# Varying the loops of an antibody designed against OsmC

Target, osmotically inducible protein OsmC: MDERFEVVAQAGSFRTEAEGDAEYVLRWPHRWTSGGVEVRSAFTGGHVLNLAVAACVLNDLYREAAARGLELRGVRVRAEGGFDTATWRSTGITYGVEVDGDAPEAVVTALIATVGEVAEIPRALRQGAEVTRAGD

Starting antibody Fv, numbered sequentially along each chain: VH: EVQLVQSGAEVKKPGSSVKVSCKASGGTFIYYIYSWVRQAPGQGLEWMGGIIPLYGTTNYAQKFQGRVTITADESTSTAYMELSSLRSEDTAVYYCARGGPHSIPRSEDSWGQGTLVTVSS VL: NFMLTQPHSVSESPGKTVTISCTRSSGSIGFWNVYWYQQRPGSAPTTVIYRDNYRPSGVPDRFSGSIDSSSNSASLTISGLKTEDEADYYCQSYYDLNGYMVFGGGTKLTVL

The two are predicted to dock like this:
């Protein structure tokens, strides 16, 4: 009953070697990693919503790491969140981050916390966004 | 390195409560998940619940819902687990553990030394 | 919710290789990280594998972890078995991002 619409976005050392190891795997080019980003998701509105959060956080981690001269061997972001079946409003979106790299744990923890504050898709969702259907 | 130090063994009567502490050192206390796991004699590991101190969020196994309360005190870097309405089958070693599904690569999960709680009449 | 199923016991001779399975009853094993713990009698568990296949510092490279998506299972493999490897072994995964842990039933490894 309580579907969580789980998704994964991962790059670098977290990417799988064989496509048969994961269900619903998509791969596409990535500006910060030559190997690209692997996405594990079903194609539903709920999954795509959570994927927007995961993708934004993943990309911001690479961007903010580059700005600090930190090299990330890999990044994986998981996200989940569901809807109230009476109102169809989101019950919240939770994401978690894993980083593979040589930087000290405290440095990586601070990087993740900073990205959590500045990432634009999470920020937009926290504030709500206007959605309109175009006129005929 | 993270170390988790738990309070000492306790002997309790049926119907009473026990509160076990778990003091963390190393790392920033509020960013981690602290879990409580018990092990009855000769049995496996059983998750009871956990807390994320940053958000104050608690999560309990259904079996213990209504009997267990997990709290955290940021000022002392200590997590607590209180189990009420004790029965003889609650006799077990109670462990605290740090770690979650989203861990930094070189961060290893850590277990406390365990606290034996004996419930006997 | 889901279960993690392990064999109750396994045994093998010193110097040989043993594999302990951990099968997830529902949901993809590959979506969540899998952890393996070693527990000797009277001691707290200690991690031998984290995040499917990584070893903590100090764990010998004869310990390895793997995931098999087709059988929806994880495996702990111990090669070059030593008598000190005799212990209980538990797999563990997560139900959600809030840290709801699910443990396997444990496997007693006997080294004959």
């Amino acid at each position: 009953m309580d579907e969580r619409f789980e998704v994964v976005a991962q790059a670098g050392s977290f990417r799988t070697e064989a496509e048969g190891d994961a269900e619903y795997v998509l791969r596409w080019p990535h500006r910060w990693t030559s190997g690209g980003v692997e996405v594990r998701s079903a194609f539903t509105g709920g999954h795509v919503l959570n994927l927007a959060v995961a993708a934004c956080v993943l990309n911001d981690l690479y961007r903010e790491a580059a700005a600090r001269g930190l090299e990330l061997r890999g990044v994986r972001v998981r996200a989940e969140g569901g809807f109230d079946t009476a109102t169809w409003r989101s019950t919240g979106i939770t994401y978690g981050v894993e980083v593979d790299g040589d930087a000290p744990e405290a440095v990586v923890t601070a990087l993740i916390a900073t990205v959590g504050e500045v990432a634009e898709i999470p920020r937009a969702l926290r504030q709500g966004a206007e959605v309109t259907r175009a006129g005929d | 390195e993270v170390q988790l130090v738990q309070s000492g063994a306790e002997v309790k009567k049926p119907g009473s409560s026990v509160k076990v502490s778990c003091k963390a050192s190393g790392g920033t206390f509020i960013y981690y998940i602290y879990s409580w796991v018990r092990q009855a004699p000769g049995q496996g590991l059983e998750w009871m619940g956990g807390i994320i101190p940053l958000y104050g969020t608690t999560n309990y196994a259904q079996k213990f819902q209504g009997r267990v309360t997990i709290t955290a005190d940021e000022s002392t870097s200590t997590a607590y687990m209180e189990l009420s309405s004790l029965r003889s089958e609650d006799t077990a070693v109670y462990y605290c553990a740090r770690g979650g599904p989203h861990s930094i690569p070189r961060s290893e999960d850590s277990w406390g030394q365990g606290t034996l709680v004996t419930v006997s009449s | 919710n889901f279960m993690l199923t392990q064999p109750h016991s396994v045994s093998e001779s010193p110097g040989k290789t043993v594999t302990i399975s951990c099968t997830r009853s529902s949901g993809s094993i590959g979506f969540w990280n899998v952890y393996w713990y070693q527990q000797r009698p009277g001691s707290a568990p200690t991690t031998v594998i984290y995040r499917d296949n990584y070893r903590p510092s100090g764990v010998p490279d004869r310990f390895s972890g793997s995931i098999d998506s087709s059988s929806n299972s994880a495996s702990l493999t111990i090669s070059g078995l030593k008598t000190e490897d005799e212990a209980d072994y538990y797999c563990q995964s997560y139900y959600d991002l809030n840290g709801y842990m699910v443990f396997g039933g444990g496997t007693k490894l006997t080294v004959l």

Every structure and binding outcome described here was predicted by computer rather than measured.

## Round 1: light D96H

Light D96, in CDR-L3, only grazed target R4 and E80. With histidine in its place, the variant was predicted to bind about as well as the starting design, which remained the reference, the best design so far. Its pose was too uncertain to interpret, but the tie suggested that the negative charge was dispensable.

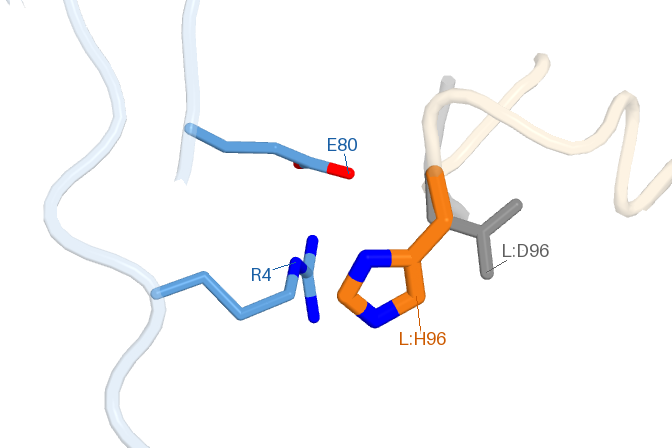
Light D96H laid onto the reference pose, with the old side chain gray, the new one orange and target R4 and E80 blue. Here and below, any dashes link polar atoms that lie close in one sampled model; a bond that most other predictions lack is treated as absent in the text.

## Round 2: light D96E

The same aspartate, at the fringe of target R4 and E80, became glutamate. This variant scored below the reference and was dropped. No reliable pose emerged, so it is only a guess that the longer acid brought its charge too near target E80.

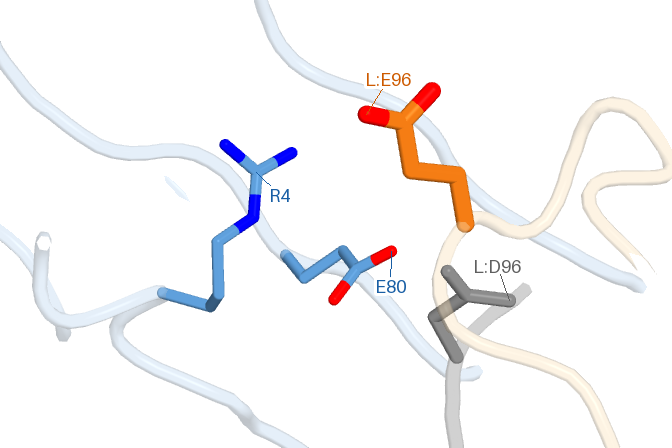
Light D96E beside target R4 and E80.

## Round 3: light Y95S

Serine replaced light Y95, a CDR-L3 residue that lay against target R4 and hydrogen-bonded to it through both backbone and side chain. Predicted binding worsened, and tyrosine stayed. The variant could not be placed with confidence, but serine was probably too short to reproduce the ring's packing against the arginine.

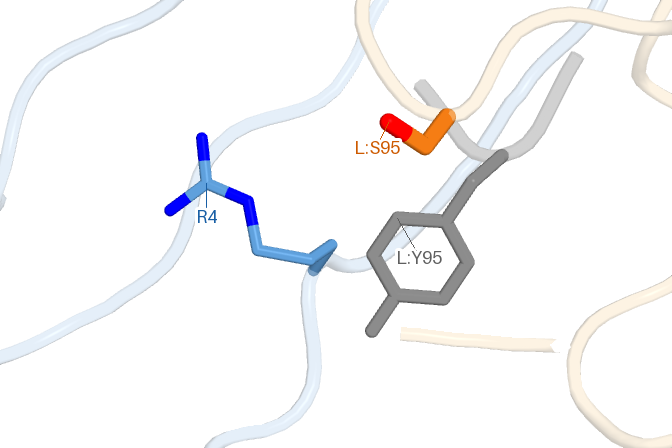
Light Y95S with target R4.

## Round 4: heavy I104P

Heavy I104, in CDR-H3, rested on target helix residues E105, V108 and T109. Changing it to proline gave what was expected to be a weaker binder, so isoleucine was retained. The new contacts were uncertain. Proline restricts the backbone and lacks an amide hydrogen, either of which might have unsettled the loop.

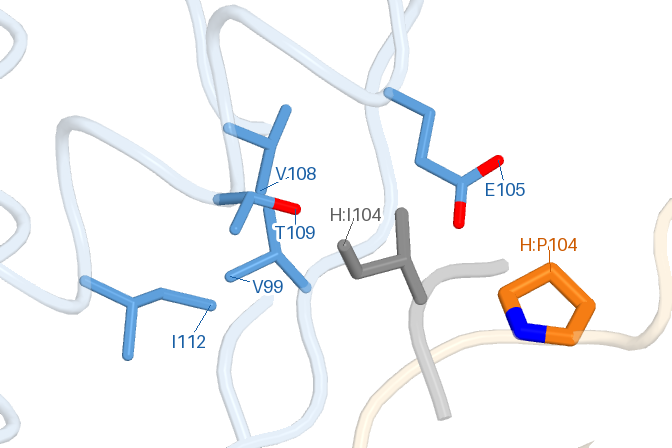
Heavy I104P laid onto the reference pose, among target V99, E105, V108, T109 and I112.

## Round 5: heavy Y31F

In CDR-H1, heavy Y31 leaned on target T109, and substituting phenylalanine removed only its hydroxyl. The variant was predicted to bind worse and was set aside. The contacts did not explain this: the hydroxyl had no evident partner, and the new pose was unreliable.

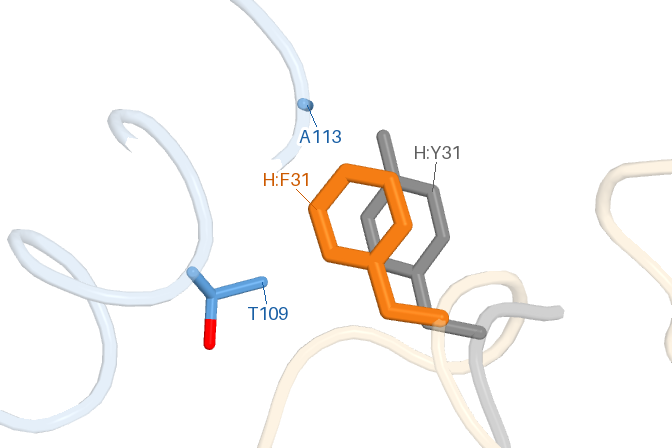
Heavy Y31F near target T109 and A113.

## Round 6: heavy P105N

Heavy P105, a CDR-H3 residue packed against target V99, became asparagine. The result was expected to be a stronger binder and became the reference.

Heavy N105 formed a backbone-to-backbone hydrogen bond with target V99 and also bonded to the backbone of target A103. Next door, heavy R106 gained packing and a salt bridge with target D100. Removing proline likely let the loop pair with the target strand, while asparagine added a polar group suited to exposed backbone.

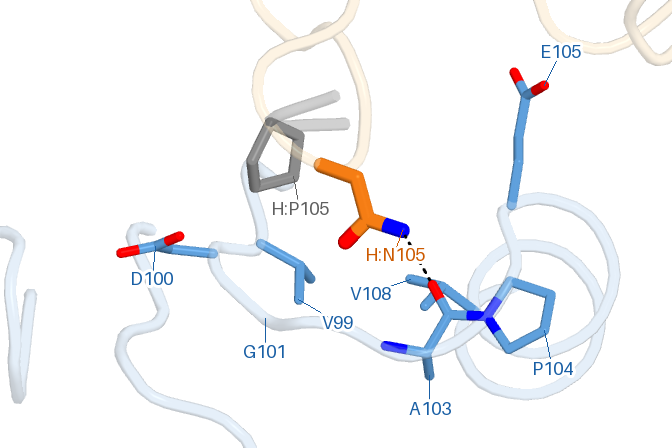
Heavy P105N with nearby target residues, including V99, D100, G101 and A103.

## Round 7: heavy P101L

Leucine replaced another CDR-H3 proline, heavy P101, which had only brushed target R78 and E98. This design scored above the reference and took its place, carrying heavy N105 along.

The pose shifted. The backbones of heavy L101 and H102 hydrogen-bonded to target E105, heavy H102 paired with the backbone of target V99, and heavy Y31 gained packing on target A106. In exchange, heavy Y32 lost its hold on target E105, and heavy H102 left target G96. Since leucine made its contact through the backbone, the benefit plausibly came from lifting proline's constraints.

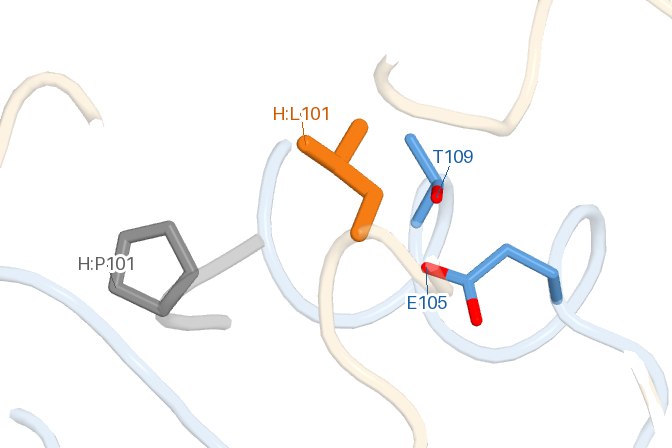
Heavy P101L near target E105 and T109, with the old binder laid onto the new pose.

## Round 8: heavy Y31F

Heavy Y31, now against target E105, A106 and T109, was again changed to phenylalanine. Predicted binding was about level, and the reference kept tyrosine. Phenylalanine still packed on target A106 and T109, though not E105. The contrast with round 5 suggested that the cost of losing the hydroxyl depended on the surrounding loops and pose.

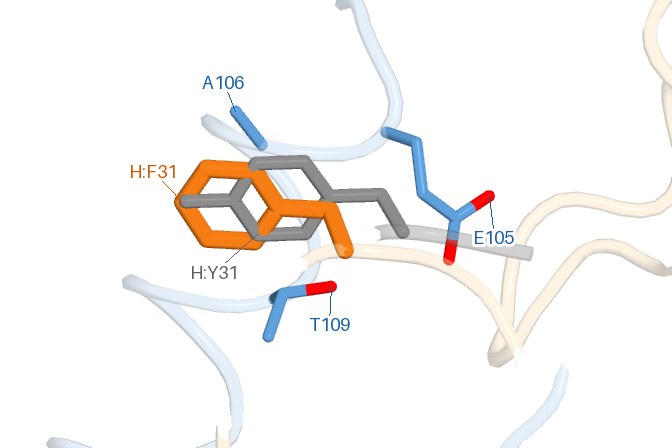
Heavy Y31F alongside target E105, A106 and T109.

## Round 9: light W32Y

Light W32, in CDR-L1, by now lay against target R4 and E6. With tyrosine there, the design was predicted to bind better, and the substitution joined the two heavy-chain changes in the reference.

Light Y32 hydrogen-bonded to target R4 and E80. Around it, light S28 gained a hydrogen bond to target E6, light F31 packed on target E80, and light Y95 reached target M1. Tyrosine's hydroxyl can both donate and accept hydrogen bonds, which probably suited this charged patch better than tryptophan's bulk.

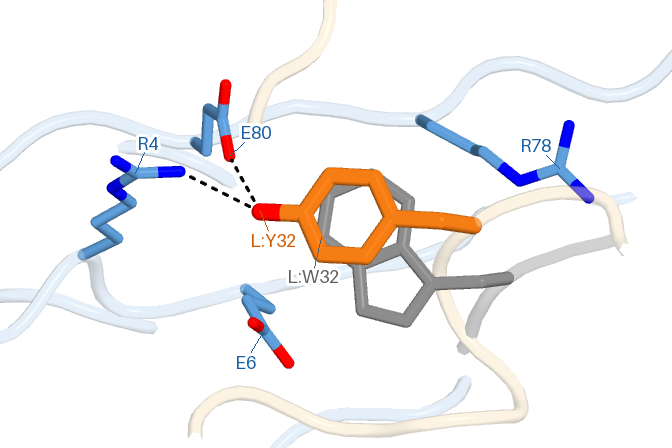
Light W32Y among target R4, E6, R78 and E80.

## Round 10: light F31G

Light F31, in CDR-L1, spread across target E6, V7, V8, R78 and E80, and its backbone bonded to that arginine. Glycine removed the side chain entirely. The variant scored about even with the reference and was not adopted.

The backbone bond survived, light G30 added its own to target R78, and light Y32 bonded to target E6. However, light S28 and Y95 lost their newly gained contacts, and light R24 approached the like-charged target R4. The added hydrogen bonds may have offset these costs and the missing ring.

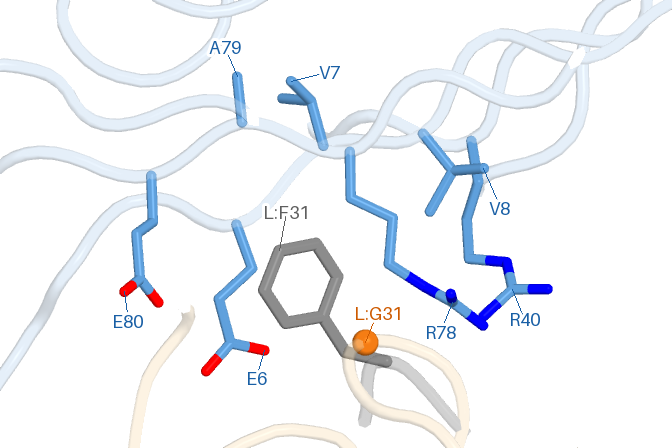
Light F31G with surrounding target residues, including E6, V7, V8, R78 and E80.

## Round 11: light D96S

Light D96, still scarcely in contact with target R4 and E80, became serine. Expected binding hardly moved, and the reference stood. Serine was just as peripheral, consistent with a position that contributed little, even though glutamate had been unfavorable there.

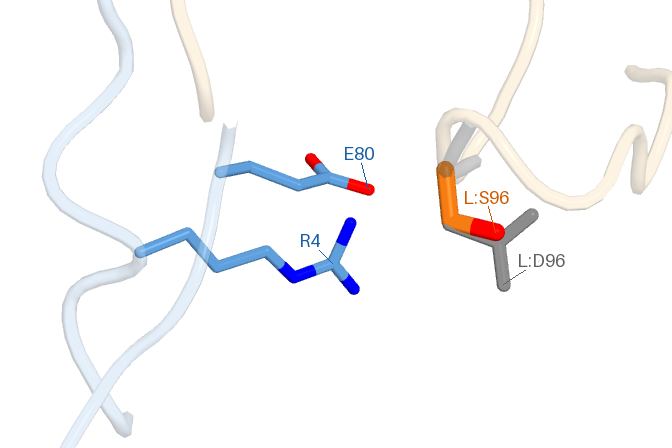
Light D96S next to target R4 and E80.

## Round 12: light S28R

Arginine replaced light S28, the CDR-L1 residue hydrogen-bonded to target E6. The prediction was essentially a tie, so serine stayed. Despite its opposite charge, arginine only skimmed that glutamate. Light Y32 bonded to target E6 instead and packed on target E80, perhaps making up the difference.

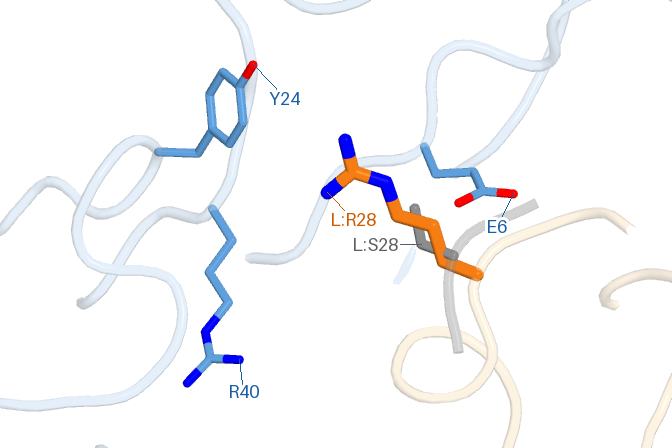
Light S28R with target E6, Y24 and R40.

## Round 13: light L97V

Light L97, in CDR-L3, nestled against target R78, A79, E80, T94 and Y95, with a backbone hydrogen bond to that glutamate. Shortening it to valine was predicted to weaken binding, and leucine was kept.

Valine preserved the backbone bond but packed only on target E80 and T94. Elsewhere, light Y32 gained contact with target E6, but light S28, light F31 and heavy N105 lost contacts, and light R24 neared target R4. Valine probably lacked the reach to cover both target strands fully.

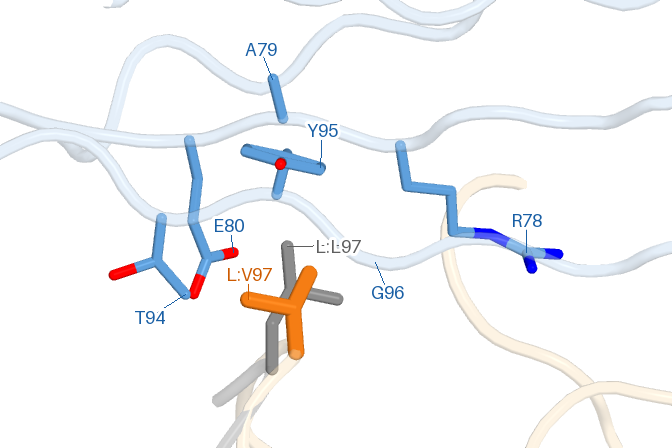
Light L97V against target R78, A79, E80, T94, Y95 and G96.

## Round 14: heavy L101Y

Heavy L101, which touched target E105 only lightly in the current reference, became tyrosine. The two designs were expected to bind similarly, and leucine remained. The tyrosine's backbone bonded to target E105, while heavy N105 lost hydrogen bonds to target D100 and G101. The tie supported the idea that backbone freedom mattered more here than the particular side chain.

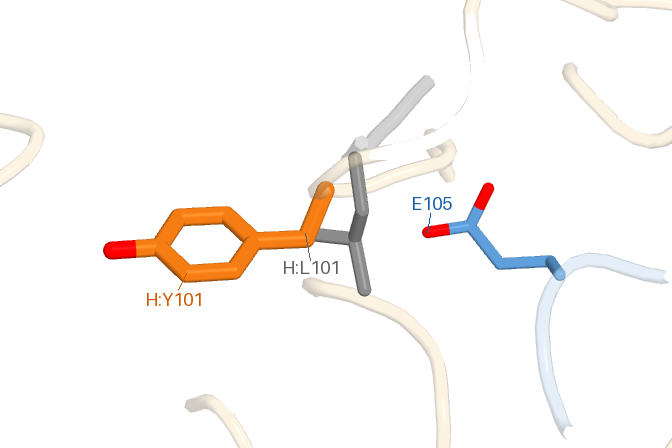
Heavy L101Y beside target E105.

## The design with heavy P101L, heavy P105N and light W32Y

The reference from round 9 was the best overall. It was predicted to bind far better than the starting design, with a confidently modelled interface.

Final design: VH: EVQLVQSGAEVKKPGSSVKVSCKASGGTFIYYIYSWVRQAPGQGLEWMGGIIPLYGTTNYAQKFQGRVTITADESTSTAYMELSSLRSEDTAVYYCARGGLHSINRSEDSWGQGTLVTVSS VL: NFMLTQPHSVSESPGKTVTISCTRSSGSIGFYNVYWYQQRPGSAPTTVIYRDNYRPSGVPDRFSGSIDSSSNSASLTISGLKTEDEADYYCQSYYDLNGYMVFGGGTKLTVL

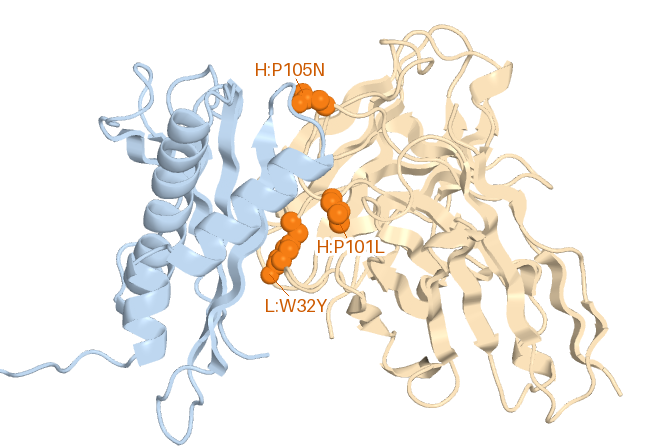
The whole final complex, with OsmC pale blue, the antibody pale orange and the side chains from heavy P101L, heavy P105N and light W32Y as orange spheres.

## What OsmC wants from a binder

The predictions favored a CDR-H3 able to hydrogen-bond through its backbone. In the final model, heavy H102 and I104 paired with target V99, while the backbones of heavy H102 and S103 engaged target E105. Leucine or tyrosine served at heavy 101, and asparagine at heavy 105 supplied polar contacts, ultimately with target D100 and G101.

In the light chain, the predictions favored tyrosines at 32 and 95 beside target R4, and leucine's hydrophobic reach at 97. Light N33 and R51 offered polar and positive partners to target E98, though neither was varied. Light 28 tolerated arginine, light 31 glycine, and light 96 histidine or serine, all without predicted gain.

The models argued against proline at heavy 101, 104 or 105, shortening light Y95 or L97, and glutamate at light 96. At heavy 31, facing the target helix, tyrosine was a safer choice than phenylalanine.